# Editing a minibinder against a pyridoxamine 5'-phosphate oxidase family protein

The starting design is a 64-residue minibinder that lays its first helix across the strands of its target, a pyridoxamine 5'-phosphate oxidase family protein from Streptomycetaceae. A binder strand and the loop after it run alongside, making backbone hydrogen bonds to the target.

Target sequence: MTLRAEHLDRGSALDLLAFARTGRVIYTVAAMPAVWPSRFHVAAGGDVLLQTPADSGLAQAIGGTLVAFEADDVGRSDGTGWCVTLLGRAMVGAEDPATGTVEIRILPESVHGRRFALPAVA

Starting design: DDEENELDIDKYSKNEVAIILLYAYEQLVLDGIFSGDDTVEVLGYRFTKEINERLFEKFLEKYS

Folding the sequences together gives this model.
């Protein structure tokens, strides 16, 4: 028995992404993959927004480059779930002097969303 | 055009090619598991597992 997933269009995927509270930025540093978990928001136009310390490794590494971002909800008790991934340019904003943080804005250039049922335990 | 809609690795930096190929591979794995699809579009480019493998070999040849 093969589990099937429903593909989501970009708008539906971004709507699901907006329900998640945390996700993960996937990027490269010195040709090595890195993963940075973060809280985030989705702006009205679909951009992913997150805050990080201005001196963080993430903020130092990613300005102007392509990154991936992922969020999901796969632990639902009814066996349903979803996963949204995207690839886009990351922009690092000016430091907020009151908090010492920067806003990172990821502009989604490719978006892949899936809704699925997890396989029943045989 | 035999490479129509295929990623041109010379258009991107080493780190960008690495993340694009990783991302496309992950989409191909997910689609294979959950929908049986064997192609995906990323940044307007077409990927299959065979295309991804060939591009990864070109990447290694260029940057190793």
């Amino acid at each position: 028995m093969t589990l099937r997933a429903e593909h989501l269009d970009r708008g539906s995927a971004l709507d699901l992404l907006a329900f998640a509270r945390t996700g993960r930025v996937i990027y490269t540093v010195a040709a090595m993959p890195a993963v940075w978990p973060s809280r985030f928001h989705v702006a009205a136009g679909g951009d992913v927004l997150l805050q990080t310390p201005a001196d963080s490794g993430l903020a130092q590494a990613i300005g102007g480059t392509l990154v991936a971002f992922e969020a999901d909800d796969v632990g639902r008790s009814d066996g349903t779930g979803w996963c949204v991934t995207l690839l886009g340019r990351a922009m690092v904003g000016a430091e907020d002097p009151a908090t010492g943080t920067v806003e990172i804005r990821i502009l989604p250039e490719s978006v892949h969303g899936r809704r699925f049922a997890l396989p029943a335990v045989a | 055009d035999d490479e129509e809609n295929e990623l041109d690795i010379d258009k991107y930096s080493k780190n960008e090619v690495a993340i694009i190929l990783l991302y496309a591979y992950e989409q191909l794995v997910l689609d294979g598991i959950f929908s049986g699809d064997d192609t995906v579009e990323v940044l307007g480019y077409r990927f299959t597992k065979e295309i991804n493998e060939r591009l990864f070999e070109k990447f290694l040849e260029k940057y190793s």

All structures here are computed models, and every binding outcome is a prediction drawn from them rather than a measurement. Each step edits the running best, initially the starting design.

## Step 1: E41Q

Q: Binder E41, on the strand, makes a backbone hydrogen bond to target H112. Is E41Q predicted to be neutral for binding?

A: Yes, about neutral, so the running best stays. Q41 keeps the bond, which probably depends little on the side chain.

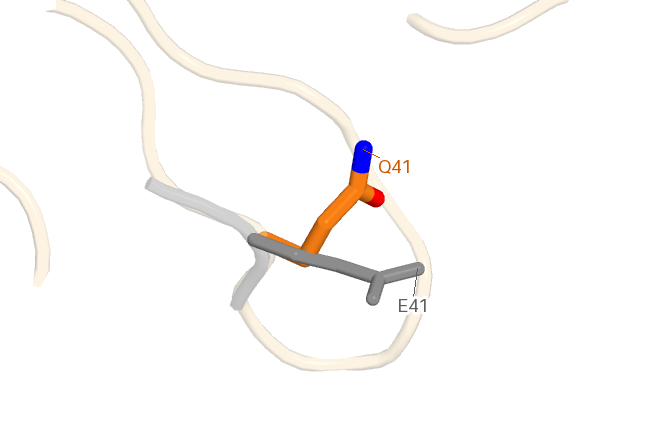
E41Q is shown with the old side chain gray and the new one orange; target residues, blue in other close-ups, are too distant to appear. Each close-up shows one of several predicted models, with close polar atoms joined by dashes; the description keeps to bonds found in a majority of the models.

## Step 2: Q27T, V42T and L43Q

Q: Binder Q27 hydrogen-bonds to target T85 and R114 and rests against H112. Binder V42 grazes target L87, S110 and H112, while binder L43 contacts L87 and bonds through its backbone to S110. Does the Q27T, V42T and L43Q variant gain or lose affinity?

A: It loses predicted affinity and is set aside. No reliable bound arrangement emerges. Threonine may fall short of Q27's partners, and glutamine may suit L87 poorly, but the effects cannot be separated.

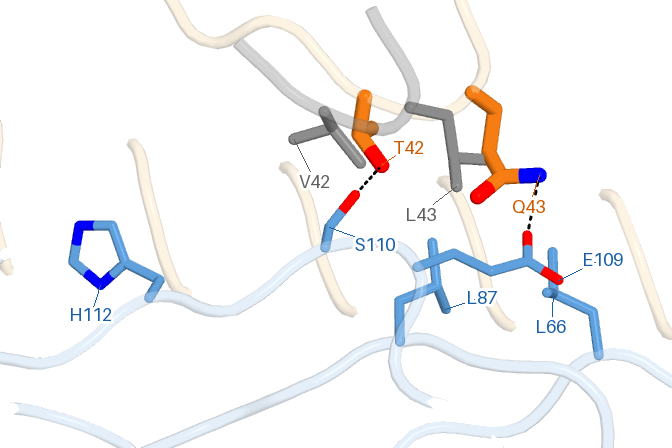
L43Q and V42T appear with target L66, L87, E109, S110 and H112.

## Step 3: F34Y

Q: Binder F34, late in the first helix, lies against target L3, A5 and F116 and shares a backbone hydrogen bond with A5. How would F34Y change engagement?

A: Predicted engagement is essentially unchanged, and F34 stays. Tyrosine keeps the same packing partners without the backbone bond, suggesting that this bond contributes little.

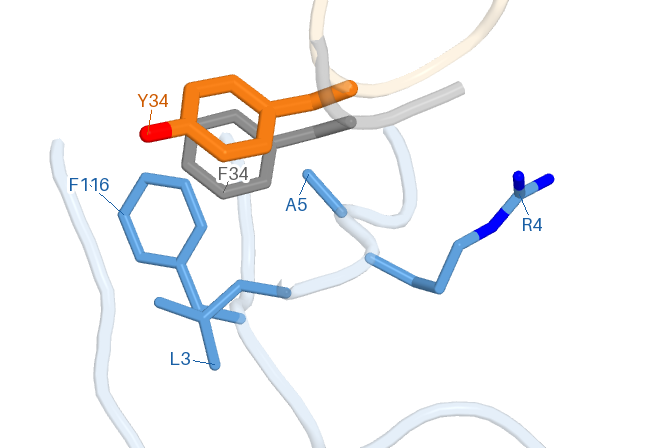
F34Y appears with target L3, R4, A5 and F116.

## Step 4: Y23Q, F34Y and E41V

Q: Binder Y23, mid-helix, nestles against target A68, T85, L86, L87 and H112, hydrogen-bonding to T85, H112 and the backbone of T85 and L86. Binder F34 contacts target L3, A5 and F116, and binder E41 bonds to H112. Are Y23Q, F34Y and E41V together neutral?

A: No, they are predicted to be detrimental and are dropped. The binder's placement becomes uncertain. F34Y was tolerated alone and E41 bonds through its backbone, so losing the Y23 ring is the likeliest cause.

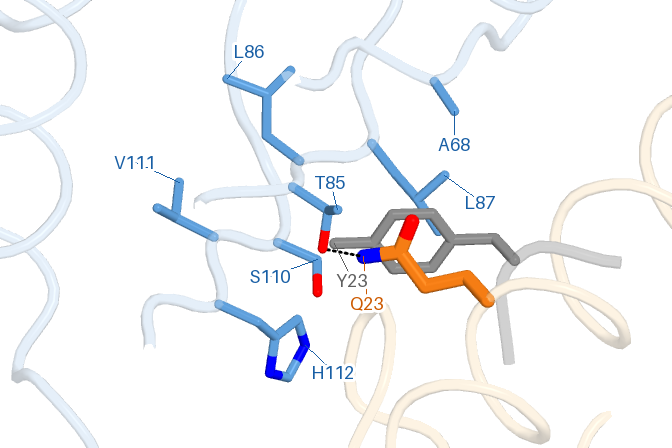
Y23Q appears with target A68, T85, L86, L87 and H112.

## Step 5: N15Q and E16F

Q: Early in the helix, binder N15 touches target T28, while binder E16 leans on target L66 and forms a salt bridge with R89. Does combining N15Q and E16F raise or lower affinity?

A: It lowers predicted affinity, and neither edit is kept. The model gives no dependable placement. Phenylalanine cannot form the salt bridge, though the longer glutamine could also contribute.

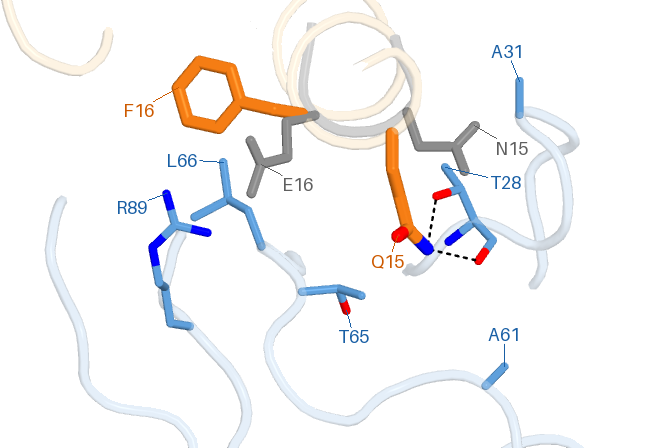
N15Q and E16F appear with target T28, A31, L66 and R89.

## Step 6: F34M

Q: The ring of binder F34 covers target L3, A5 and F116. How would F34M, a flexible nonpolar replacement, affect engagement?

A: Modelled engagement stays about the same, as does the running best. Methionine contacts A5 and F116 but not L3. Alongside the tyrosine result, this suggests that the patch accepts various large hydrophobic groups.

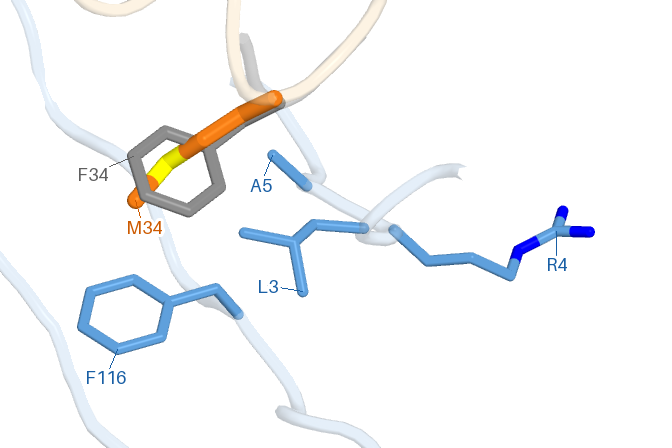
F34M appears with target L3, R4, A5 and F116.

## Step 7: N15F

Q: Binder N15 sits against target T28, near a target loop. Is N15F a neutral change?

A: No, it is predicted to harm binding and is discarded. Its contacts cannot be reliably assigned. A bulky nonpolar ring may fit poorly where a short polar side chain sat.

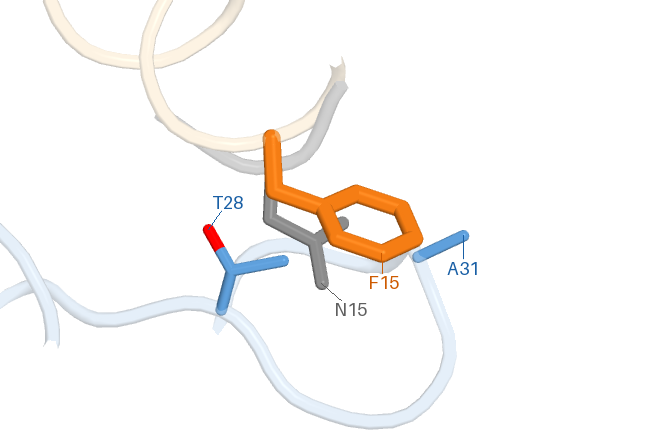
N15F appears with target T28 and A31.

## Step 8: K14V

Q: Binder K14, near the start of the helix, rests on target A31. Does K14V gain or lose affinity?

A: Neither; predicted affinity is roughly conserved, and K14 stays. Valine only brushes A31, and the backbone bond between binder F34 and target A5 disappears. Neither contact seems decisive.

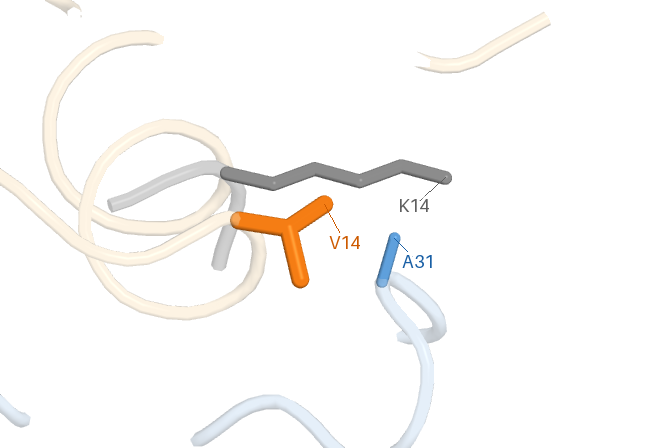
K14V appears with target A31.

## Step 9: Y23F and V42I

Q: Binder Y23 both packs and hydrogen-bonds around target T85, L86 and H112, while binder V42 lightly touches L87, S110 and H112. How would Y23F with V42I change engagement?

A: The pair weakens predicted engagement and is not kept. No trustworthy arrangement results. Removing tyrosine's hydroxyl plausibly costs hydrogen bonds, but crowding by the larger isoleucine is also possible.

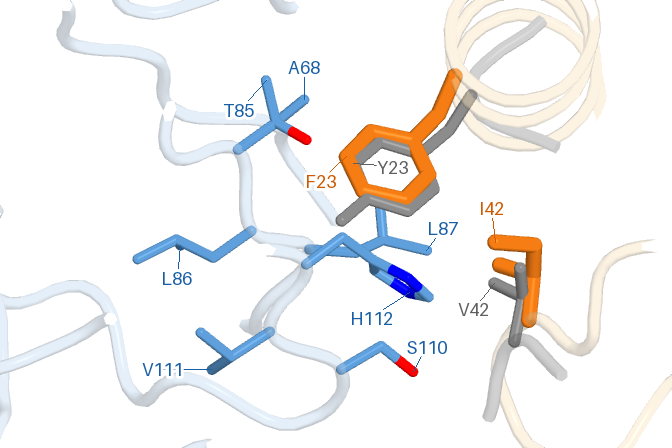
Y23F and V42I appear with target T85, L86, L87, S110 and H112.

## Step 10: Y23H, V40N and L43Y

Q: Binder Y23 sits among target A68, T85, L86, L87 and H112. Binder V40 also contacts H112, and binder L43 contacts L87 and S110. Is combining Y23H, V40N and L43Y neutral?

A: No, the computed effect is detrimental, and the running best stands. The bound position is unclear. A smaller ring, a polar amide and a bulkier side chain could each disturb packing around L87 and H112.

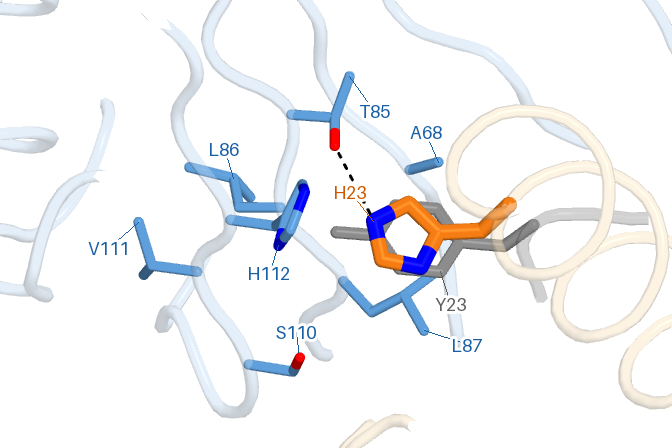
Y23H appears with target A68, T85, L86, L87 and H112.

## Step 11: N15D

Q: Binder N15 has just target T28 as a packing partner. Does N15D, similar in size but negatively charged, gain or lose affinity?

A: It gains predicted affinity by a large margin and becomes the running best. D15 packs against target T28 and V29, hydrogen-bonds to T28 through both backbone and side chain, and bonds to the backbone of A30 and A31. Elsewhere, binder D31 gains a hydrogen bond to target H7, and binder F34 loses its backbone bond to A5.

A carboxylate is a good acceptor for backbone NH groups. Aspartate probably has the reach and chemistry to meet those of this loop, which asparagine matches less well and a phenyl ring cannot.

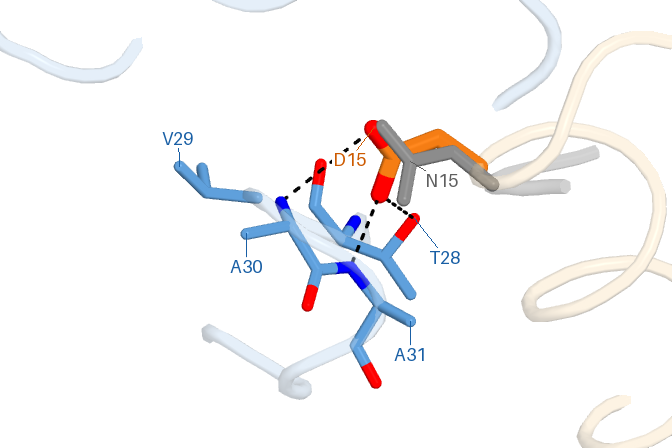
N15D appears with target T28, V29, A30 and A31.

## Step 12: E3D and E26H

Q: Neither binder E3, in the opening loop, nor E26, in the first helix, steadily contacts the target. How would E3D with E26H change engagement?

A: They strengthen predicted engagement, and both join the running best. D3 still has no steady partner, H26 skims target T85, and binder F59, in the second helix, now meets target A31. These small changes do not clearly explain the gain.

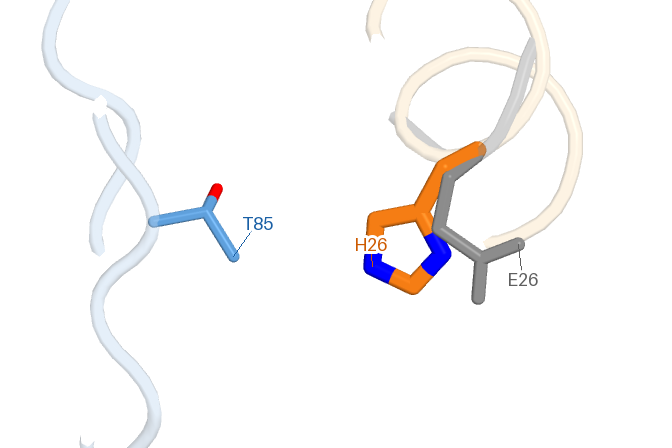
E26H appears with target T85.

## Step 13: Q27N, I33F and E50K

Q: Binder Q27 bonds to target T85 and R114 and touches H112. Binder I33, in the first helix, and E50, in the second, lack steady target contacts. Are Q27N, I33F and E50K together neutral?

A: No, they are predicted to be beneficial, and all are carried forward. N27 keeps glutamine's contacts, F33 lies against target R4, and K50 has no steady partner. Binder F34 picks up contact with target F116, and binder S35 and D37 hydrogen-bond to target H7 in place of D31. The helix end may be better seated, but no single edit can take the credit.

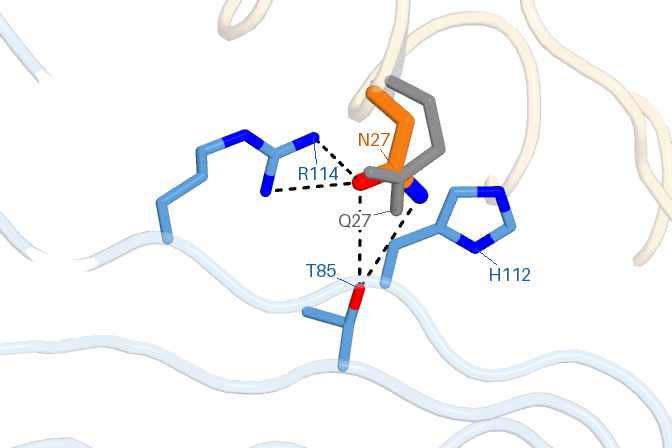
Q27N appears with target T85, H112 and R114.

## Step 14: E16L

Q: Binder E16 contacts target L66 and pairs with the positive charge of R89. Does E16L gain or lose affinity against the running best?

A: It loses a great deal of predicted affinity, so E16 stays. The binder can no longer be placed with confidence. Leucine, like the phenylalanine tried earlier, cannot form a salt bridge, which suggests that the charge pair matters.

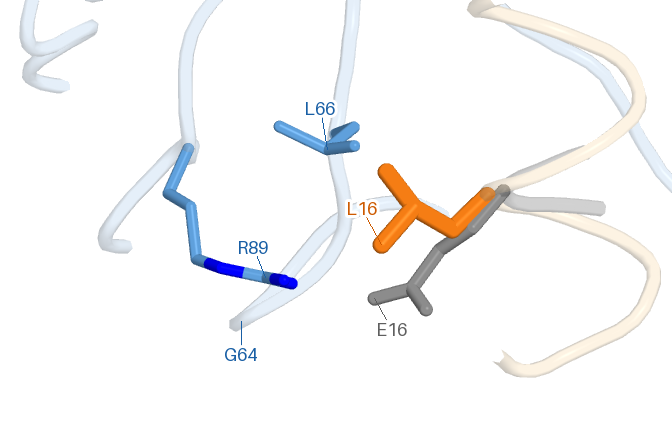
E16L, laid onto the earlier design's pose, appears with target G64, L66 and R89.

## Step 15: E41M

Q: Binder E41 still meets target H112 through a backbone hydrogen bond. How would E41M alter engagement?

A: Expected engagement hardly moves, and the edit is not adopted. Methionine keeps the bond, as glutamine did in step 1, again suggesting that the backbone does the work.

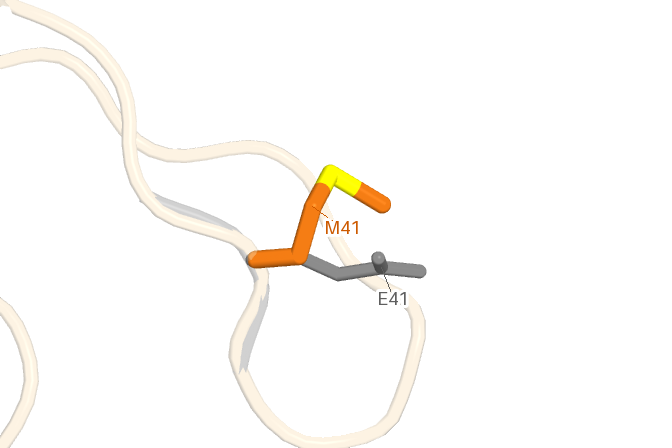
E41M is shown with no target residue near enough to draw.

## Step 16: L43K

Q: Binder L43, in the loop after the strand, now contacts target L87 and E109 and bonds through its backbone to S110. Is L43K neutral?

A: No, it is predicted to be detrimental, and L43 stays. Lysine keeps the L87 and S110 contacts and forms a salt bridge with E109. However, binder D15 loses a hydrogen bond to the backbone of target V29, and binder A18 and I19 lose contact with target T28 and Y27, respectively. The new charge pair may shift the binder at the expense of the start of its helix.

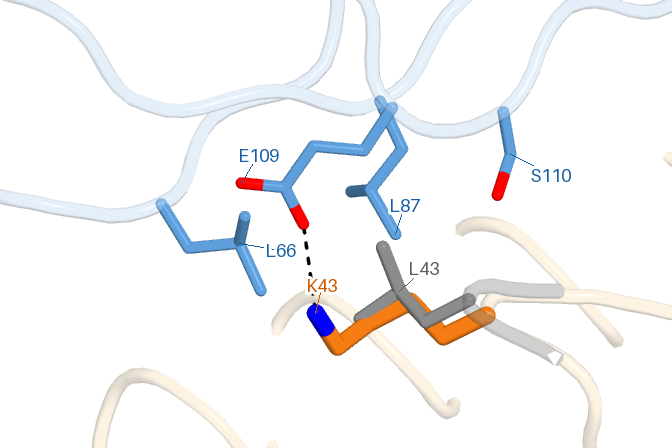
L43K appears with target L66, L87, E109 and S110.

## Step 17: Y23F, F34Y and E41Q

Q: Binder Y23 contacts target A68, T85, L86, L87 and H112, hydrogen-bonding to H112 and the T85 backbone. Binder F34 touches target R4, A5 and F116, and binder E41 bonds to H112. Does combining Y23F, F34Y and E41Q raise or lower affinity?

A: Predicted affinity falls sharply, and the edits are dropped. F23 loses the hydrogen bonds and the A68 contact, Y34 loses R4, and Q41 has no steady contact. F34Y and E41Q were each neutral in the starting design, so the missing Y23 hydroxyl is the leading suspect, although Y23F is never tested alone.

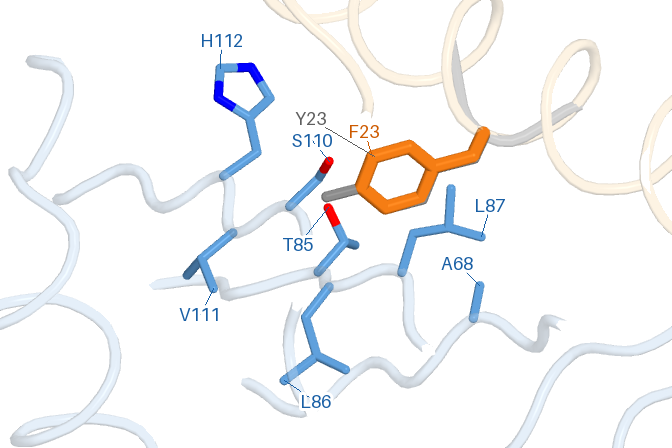
Y23F appears with target A68, T85, L86, L87 and H112.

## The final design and what the target wants

The overall best comes from step 13. It carries E3D, N15D, E26H, Q27N, I33F and E50K and is predicted to bind far better than the start, with a confidently modelled interface.

Final design: DDDENELDIDKYSKDEVAIILLYAYHNLVLDGFFSGDDTVEVLGYRFTKKINERLFEKFLEKYS

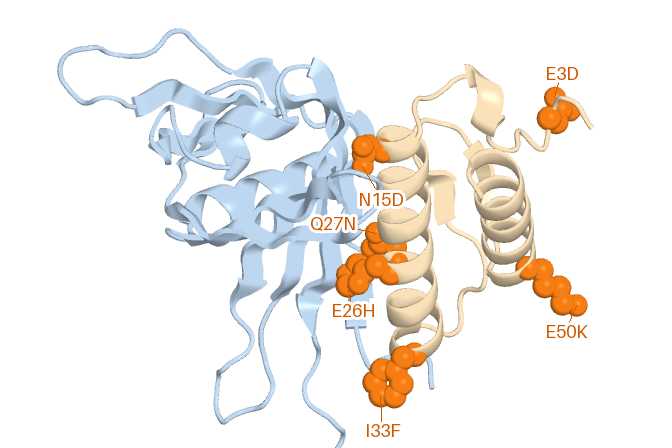
The final complex shows the target in pale blue and the binder in pale orange, with side chains that differ from the start as orange spheres.

The predictions favor a helix with well-placed polar anchors. On the binder, these are aspartate at 15 for target T28 through A31, glutamate at 16 for target R89, and tyrosine at 23 for target T85 and H112. Single edits support the first two, while the case for tyrosine rests on combined edits.

The favored design also has an amide at binder position 27 for target T85 and R114, and an aspartate at 31 paired with R114. Nonpolar binder residues I19, I20, V40 and L43 cover the surface around target L66, L87 and H112, while binder F33 and F34 meet the patch of target R4, A5 and F116. Taken singly, valine at binder position 14, tyrosine or methionine at 34, and glutamine or methionine at 41 are tolerated.

The predictions argue against a bulky ring at 15, a nonpolar residue at 16 and, less certainly, any replacement of Y23. They also favor leucine over lysine at 43, where a new salt bridge comes with lost contacts elsewhere.